Design review of a minibinder against a Nostocales response regulatory domain

The target is a response regulatory domain-containing protein from Nostocales.

Target sequence, possibly one domain of the protein: MKYKNLEKAKAIIADNEGNNQLCLTFALEQEGWEVSQVQEGQETIEKVLEWRPDLLILDYHMLELTKVDISQLLPLHGIKPAVLLISSDSDLEKIASCFAIAYYLYKPFDIAEFLKTINSAYENYLNWRRYSQAVCQ

Starting binder sequence: DDDDEEEDEEVRFYFAMLYQIALFLEGQAGDDELKEQLKSIMEKIEEARDDGDVSTEKKYRKFRKLLARMKRVYREIKKQQ

Here is the predicted structure of the unmutated complex.
Amino acid sequence: MKYKNLEKAKAIIADNEGNNQLCLTFALEQEGWEVSQVQEGQETIEKVLEWRPDLLILDYHMLELTKVDISQLLPLHGIKPAVLLISSDSDLEKIASCFAIAYYLYKPFDIAEFLKTINSAYENYLNWRRYSQAVCQ
Amino acid sequence: DDDDEEEDEEVRFYFAMLYQIALFLEGQAGDDELKEQLKSIMEKIEEARDDGDVSTEKKYRKFRKLLARMKRVYREIKKQQ
């Protein structure tokens, strides 16, 4: 209710196995997100730069395929989306730390866990965005 | 075969998520026809999930088909709002 926004927040789901991530798209769309899916590393970078999403959901395999450090690249273009890293890899916490990604999920997870983590990441993004707008004024 | 079990567990995870979404949409559907389509989708999810004689790749193909059906039902529900 407090977040009644006529313009939808935008999310990108980046996974080279796109069909497996379509359930996450449904979950986000029911929460009011506008969602776009990308299946290749170069396409991911291009879409993020063009569409400038509020949320970027990355499978770790896709992160490797980008062949760029998104934590370094995106700020250079003035883009700081909320980022959620997803993997079944037991080293996920270390990987997230290496890329300065604060939010991550181990597979398998349920939809409630996914949405809870998304909400936390988005609230953090909104706080940063409000701070940035105040400073620039 | 350990790889097959891990991949089969992953596809079961996605079936479980799709089932949860279908159940939620069934509660929101105001139309008996849409409710019946969602119940049919849920039944087929259970069948595919529990079929031990089907390869993981075939399960992924069934998942994609069920997801496409669910997307069509979802669009119909959104039109009625």

All structures and binding effects here are predictions drawn from modelled interfaces, not measurements.

Round 1 makes K71R in helix 3 of the starting binder, which serves as the first reference. The change is expected to leave the complex with the target about as strong as before. It keeps the positive charge, and neither version can be placed reliably on the target, so there are no contacts to compare. Lys71 stays.

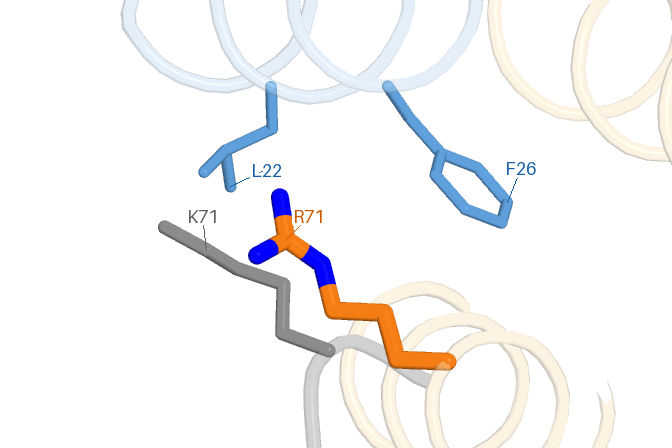
K71R near target Leu22 and Phe26, with the old side chain in gray, the new one in orange and target residues in blue. Here and below, any dashes link polar atoms that lie close in one sampled model; the discussion ignores those that don't recur across predictions.

Round 2 tries F63T, also in helix 3, and the predicted outcome is a complex of about the same stability. Trading an aromatic ring for a small polar side chain leaves the binding mode unresolved, so the tie says little about Phe63. The reference stands.

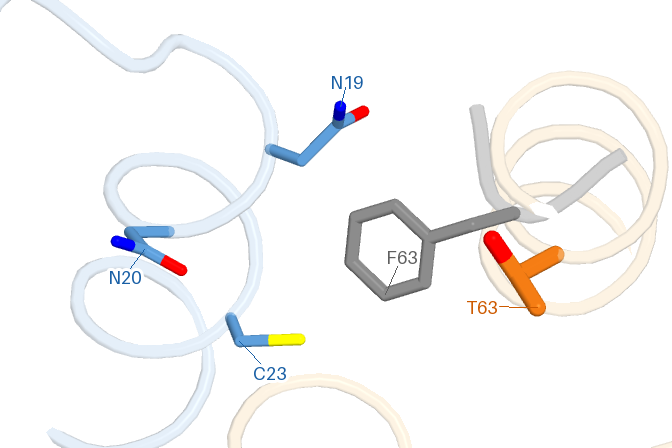
F63T beside target Asn19, Asn20 and Cys23.

Round 3 pairs L18A in helix 1 with M70R in helix 3. After these changes, the binder is predicted to lose affinity relative to the reference. Both reduce hydrophobic character, but without a dependable model of the complex or a separate test, neither can be singled out. Both are dropped.

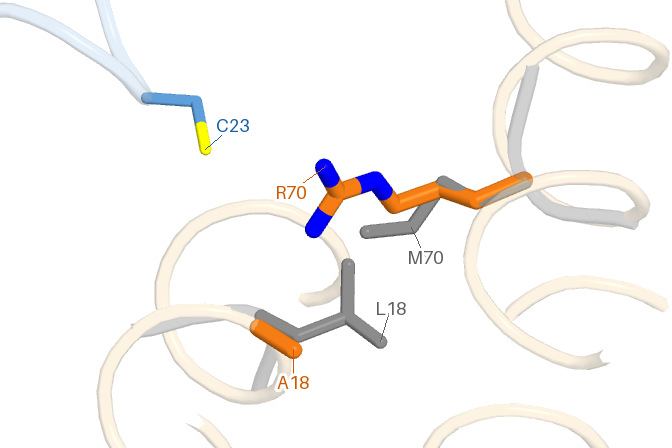
L18A and M70R with target Cys23, the old binder overlaid on the new pose.

When round 4 introduces L25E into helix 1, predicted binding declines. A carboxylate may be costly where leucine offered a nonpolar surface, though the binder's placement is too uncertain to confirm this. Leu25 is kept.

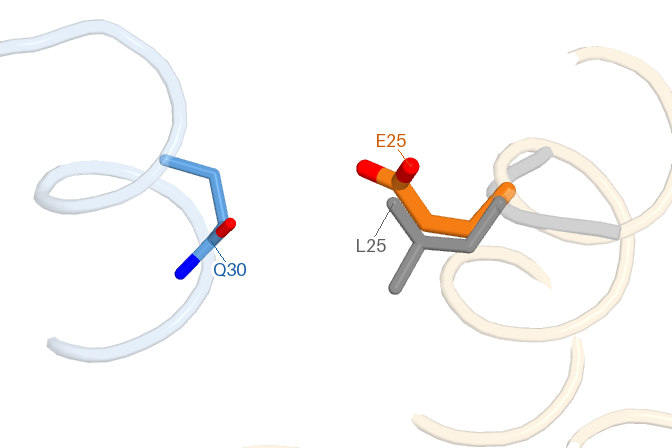
L25E near target Gln30, the old binder overlaid on the new pose.

Round 5 tries L25I, which is expected to leave the complex essentially unchanged. There is still no settled interface, but the contrast with glutamate suggests that this position prefers a hydrophobic side chain. The starting design remains the reference.

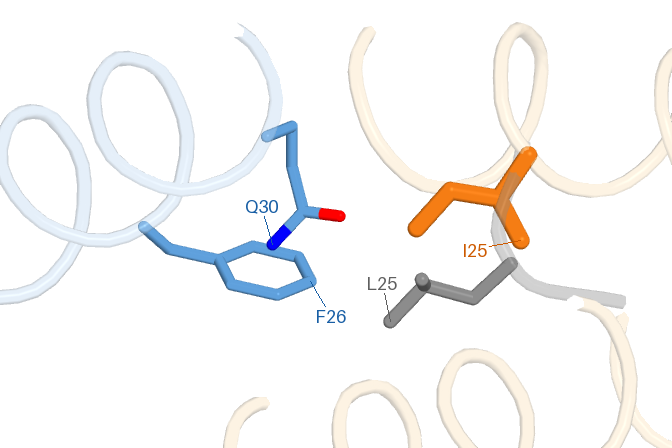
L25I beside target Phe26 and Gln30.

Round 6 makes Y60Q in helix 3, and the computed outcome is a more stable complex. The binder now takes a well-defined position, with helices 1 and 3 against the target. Its Gln60 only grazes target Asn19, so the new contact hardly explains the gain; perhaps the bulkier tyrosine obstructed this arrangement. The variant becomes the reference.

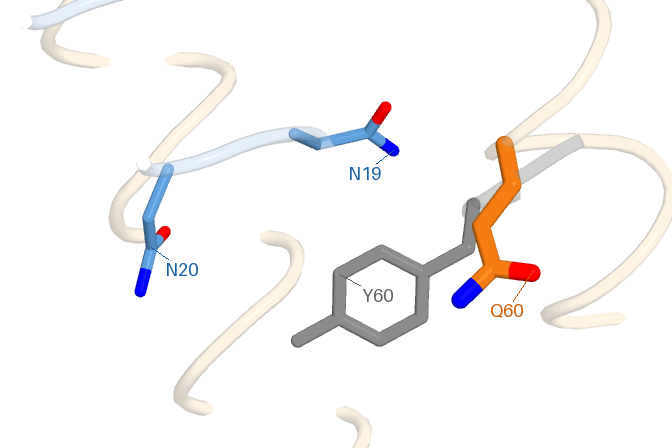
Y60Q beside target Asn19 and Asn20.

Round 7 combines F63Y and Y74F in helix 3, after which the binder shows a large predicted loss of affinity. In the reference, Phe63 rests against target Asn19 and Cys23, and binder Tyr74 against target Phe26 and Gln30. With a hydroxyl added to one ring and removed from the other, the binder no longer docks reliably. This round cannot separate the two effects, and neither change is kept.

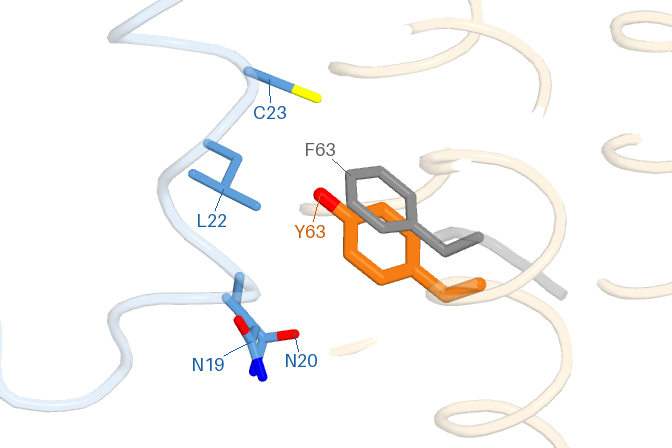
F63Y among target Asn19, Asn20, Leu22 and Cys23.

When round 8 puts I21F into helix 1, modelled binding weakens. Binder Ile21 fits against target Cys23, Phe26 and Ile111, whereas phenylalanine reaches target Leu22 in place of Ile111. Nearby, binder Glu10 loses its hydrogen bond to target Asn20 and its salt bridge to target Lys107. Binder Tyr14 switches its hydrogen bond from target Asn19 to Glu17 and meets target Asn20, while binder Met17 picks up target Phe109. The larger ring seems to shift the helix at a cost the new contacts do not repay. Ile21 stays.

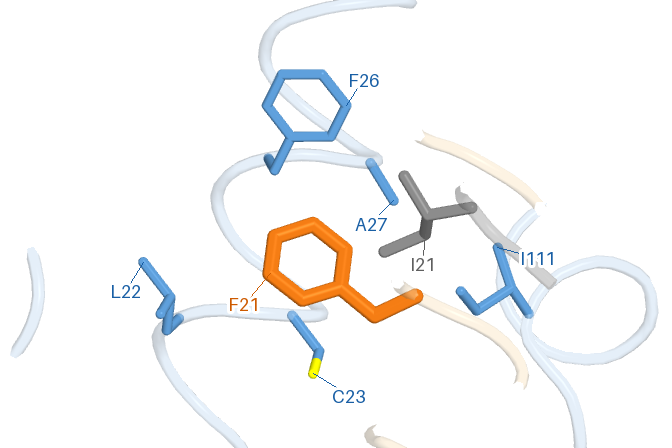
I21F among target Leu22, Cys23, Phe26, Ala27 and Ile111.

Round 9 joins F63T with Y74N, and the predicted result is a less stable complex. Binder Thr63 gives up the ring's contacts with target Asn19 and Cys23. Binder Asn74 still touches target Phe26 and forms a hydrogen bond to target Gln30, but binder Tyr14 loses its bond to target Asn19. Lost aromatic surface probably outweighs the new polar contact, though each change's share is unknown. The reference holds.

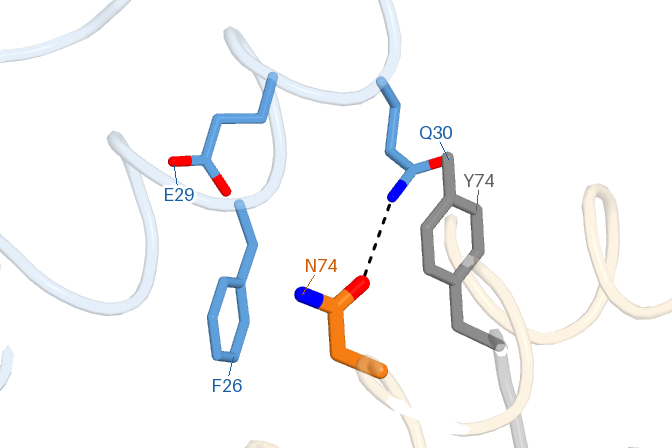
Y74N beside target Phe26, Glu29 and Gln30.

After L18S in round 10, the binder is expected to have far lower affinity than the reference. Its Leu18, in helix 1, lies against target Cys23, and with serine there the complex loses its defined arrangement. A short polar side chain presumably cannot cover this largely nonpolar spot. Leu18 is retained.

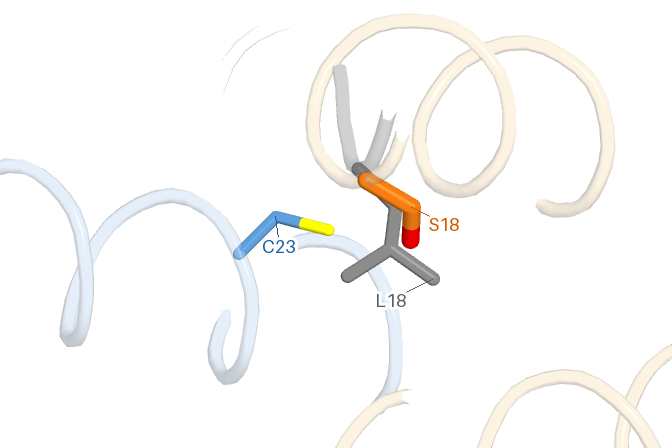
L18S with target Cys23, the variant overlaid on the earlier design's pose.

When round 11 brings M17Q and I21M into helix 1, predicted binding falls sharply. Binder Met17 normally covers target Cys23, Leu24 and Ile111, a hydrophobic patch it partly shares with binder Ile21. The variant has no trustworthy placement. A buried amide at 17 or a more flexible chain at 21 could each be responsible, and both are discarded.

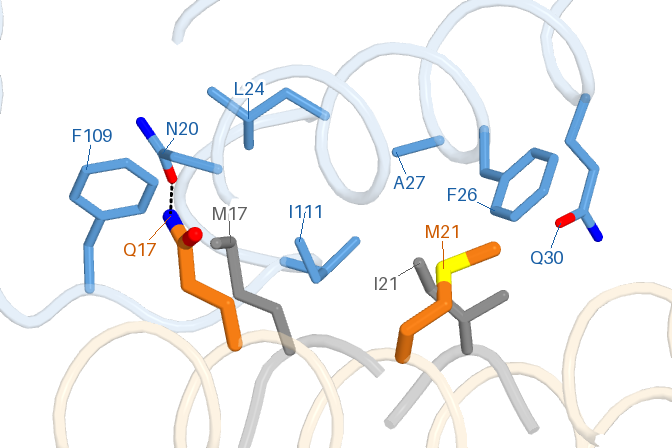
M17Q and I21M with target residues including Leu24, Phe26, Phe109 and Ile111.

Round 12 combines L23E in helix 1 with K71R, a pair expected to strengthen the complex. Binder Arg71 keeps the lysine's contact with target Phe26 and adds a salt bridge to target Glu29. Binder position 23 makes no lasting contact with the target as either leucine or glutamate. The salt bridge is a plausible source of the gain, but K71R was tested alone only on the poorly docked starting design, where it tied, so L23E may contribute. Both enter the reference.

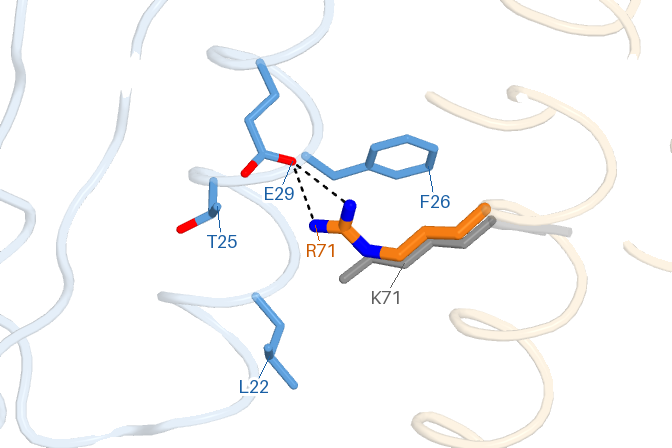
K71R among target Leu22, Thr25, Phe26 and Glu29.

Round 13 tests F63Y alone, and the computed outcome is a greatly destabilized complex. Where binder Phe63 sat against target Asn19 and Cys23, tyrosine leaves no clear binding mode. The site probably lacks room or a partner for the hydroxyl. That could account for round 7, although it does not show that Y74F is harmless. Phe63 stays.

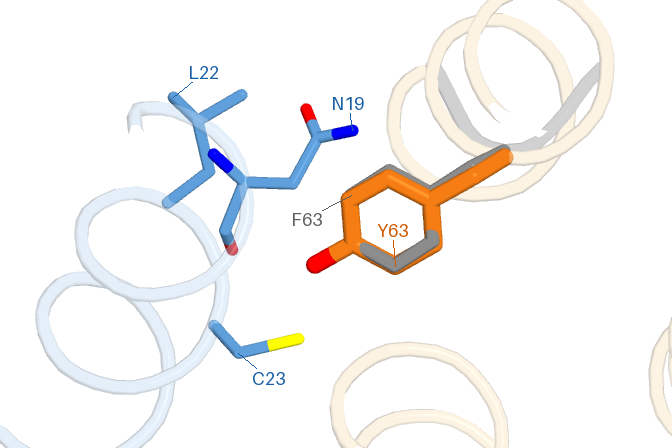
F63Y with target Asn19, Leu22 and Cys23, the variant overlaid on the earlier design's pose.

After F24R in round 14, the binder shows a large predicted gain in affinity. Its Phe24, in helix 1, merely brushed target Gln30, while Arg24 forms a salt bridge with target Glu31. Binder Leu25 also settles against target Gln30, and binder Tyr14 loses contact with target Glu17. A long, positively charged side chain appears to suit this acidic edge much better than an underused ring. This design becomes the reference.

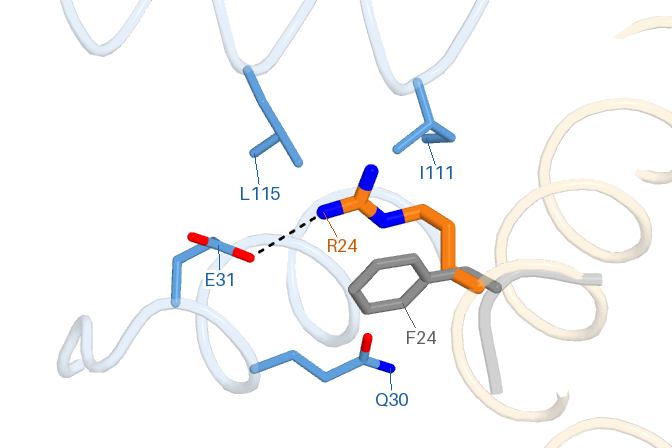
F24R with target Gln30, Glu31, Ile111 and Leu115.

When round 15 introduces L67I into helix 3, modelled binding holds steady. Both isomers lie against target Leu22 and Phe26, which suggests that hydrophobic bulk matters more here than where the chain branches. The reference keeps Leu67.

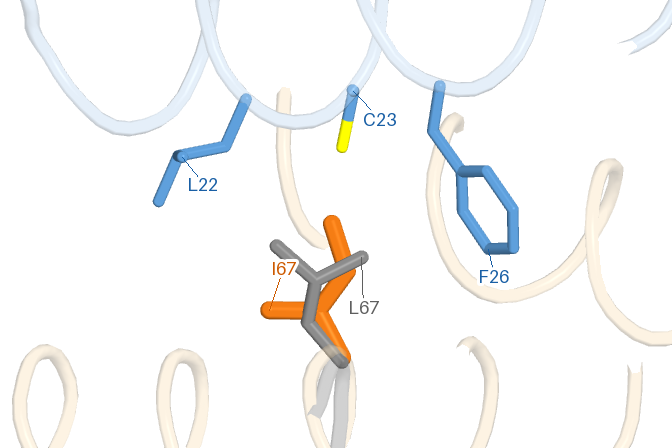
L67I beside target Leu22, Cys23 and Phe26.

Round 16 makes R71F, which is expected to weaken the complex severely. Binder Arg71 both leaned on target Phe26 and paired with target Glu29, whereas phenylalanine holds no consistent contact. Binder Leu25 also leaves target Gln30, while binder Tyr14 regains target Glu17. The site seems to reward a side chain that can run along the target's ring and end in a positive charge. Arg71 stays.

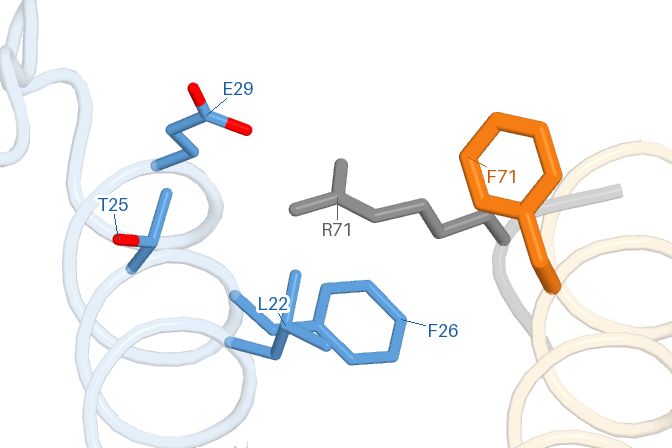
R71F among target Leu22, Thr25, Phe26 and Glu29.

Round 17 pairs M70Y with Y74V in helix 3, and the predicted outcome is a far less stable complex. Binder Tyr70 keeps the methionine's contact with target Phe26 and adds a hydrogen bond to target Gln30, but binder Val74 loses the tyrosine's hold on both. In helix 1, Met17, Leu18 and Leu25 part from target Asn20, Cys23 and Phe26, respectively. Redistributing bulk along helix 3 may unseat helix 1, though neither change is isolated. Both are dropped.

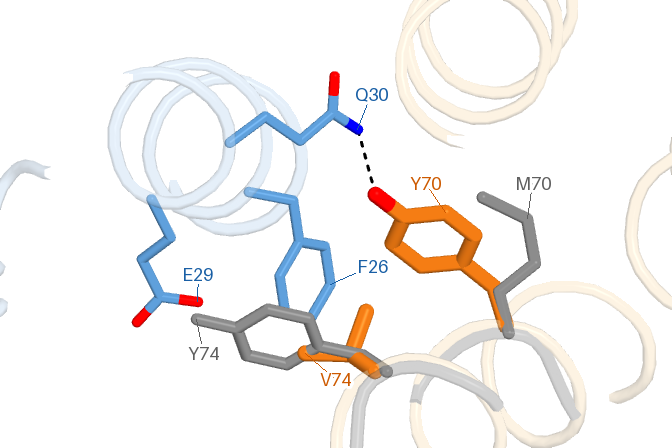
M70Y and Y74V with target Phe26, Glu29 and Gln30, the old binder overlaid on the new pose.

The best design overall is the one from round 14. It carries L23E, F24R, Y60Q and K71R, has a well-defined modelled interface, and is predicted to bind far better than the start.

Final binder sequence: DDDDEEEDEEVRFYFAMLYQIAERLEGQAGDDELKEQLKSIMEKIEEARDDGDVSTEKKQRKFRKLLARMRRVYREIKKQQ

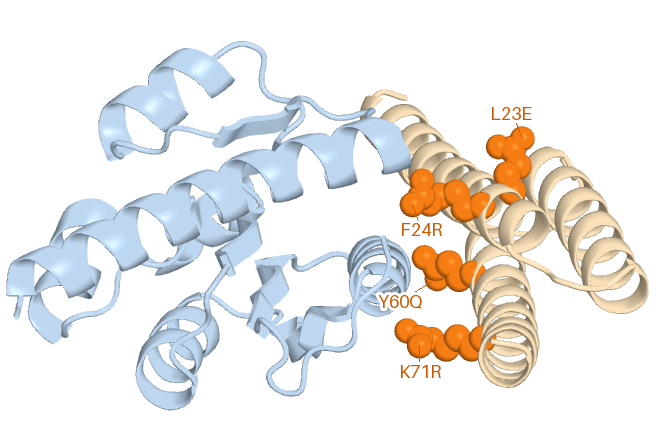
The whole final complex, with the target in pale blue, the binder in pale orange and the side chains that differ from the start as orange spheres.

The predictions favor a binder that covers the target's nonpolar patch of Leu22, Cys23, Leu24, Phe26 and Ile111 with closely fitting hydrophobic side chains. Binder Met17, Leu18, Ile21 and Leu25 supply these from helix 1, and Phe63, Leu67, Met70 and Tyr74 from helix 3, with isoleucine serving about equally at 67. Binder Glu10, Phe13, Tyr14 and Gln20 extend the interface to target Asn19, Asn20 and the stretch from Lys107 to Ile111, but were never varied.

At the rim, the predictions favor arginine at binder positions 24 and 71, facing target Glu31 and Glu29, and glutamine over tyrosine at binder position 60. They disfavor serine at 18, phenylalanine at 21 or 71, glutamate at 25 and tyrosine at 63. Replacing Met17, Met70 or Tyr74 also looks risky, though that evidence comes only from paired changes. In these models, a new hydrogen bond does not make up for disturbing the hydrophobic fit.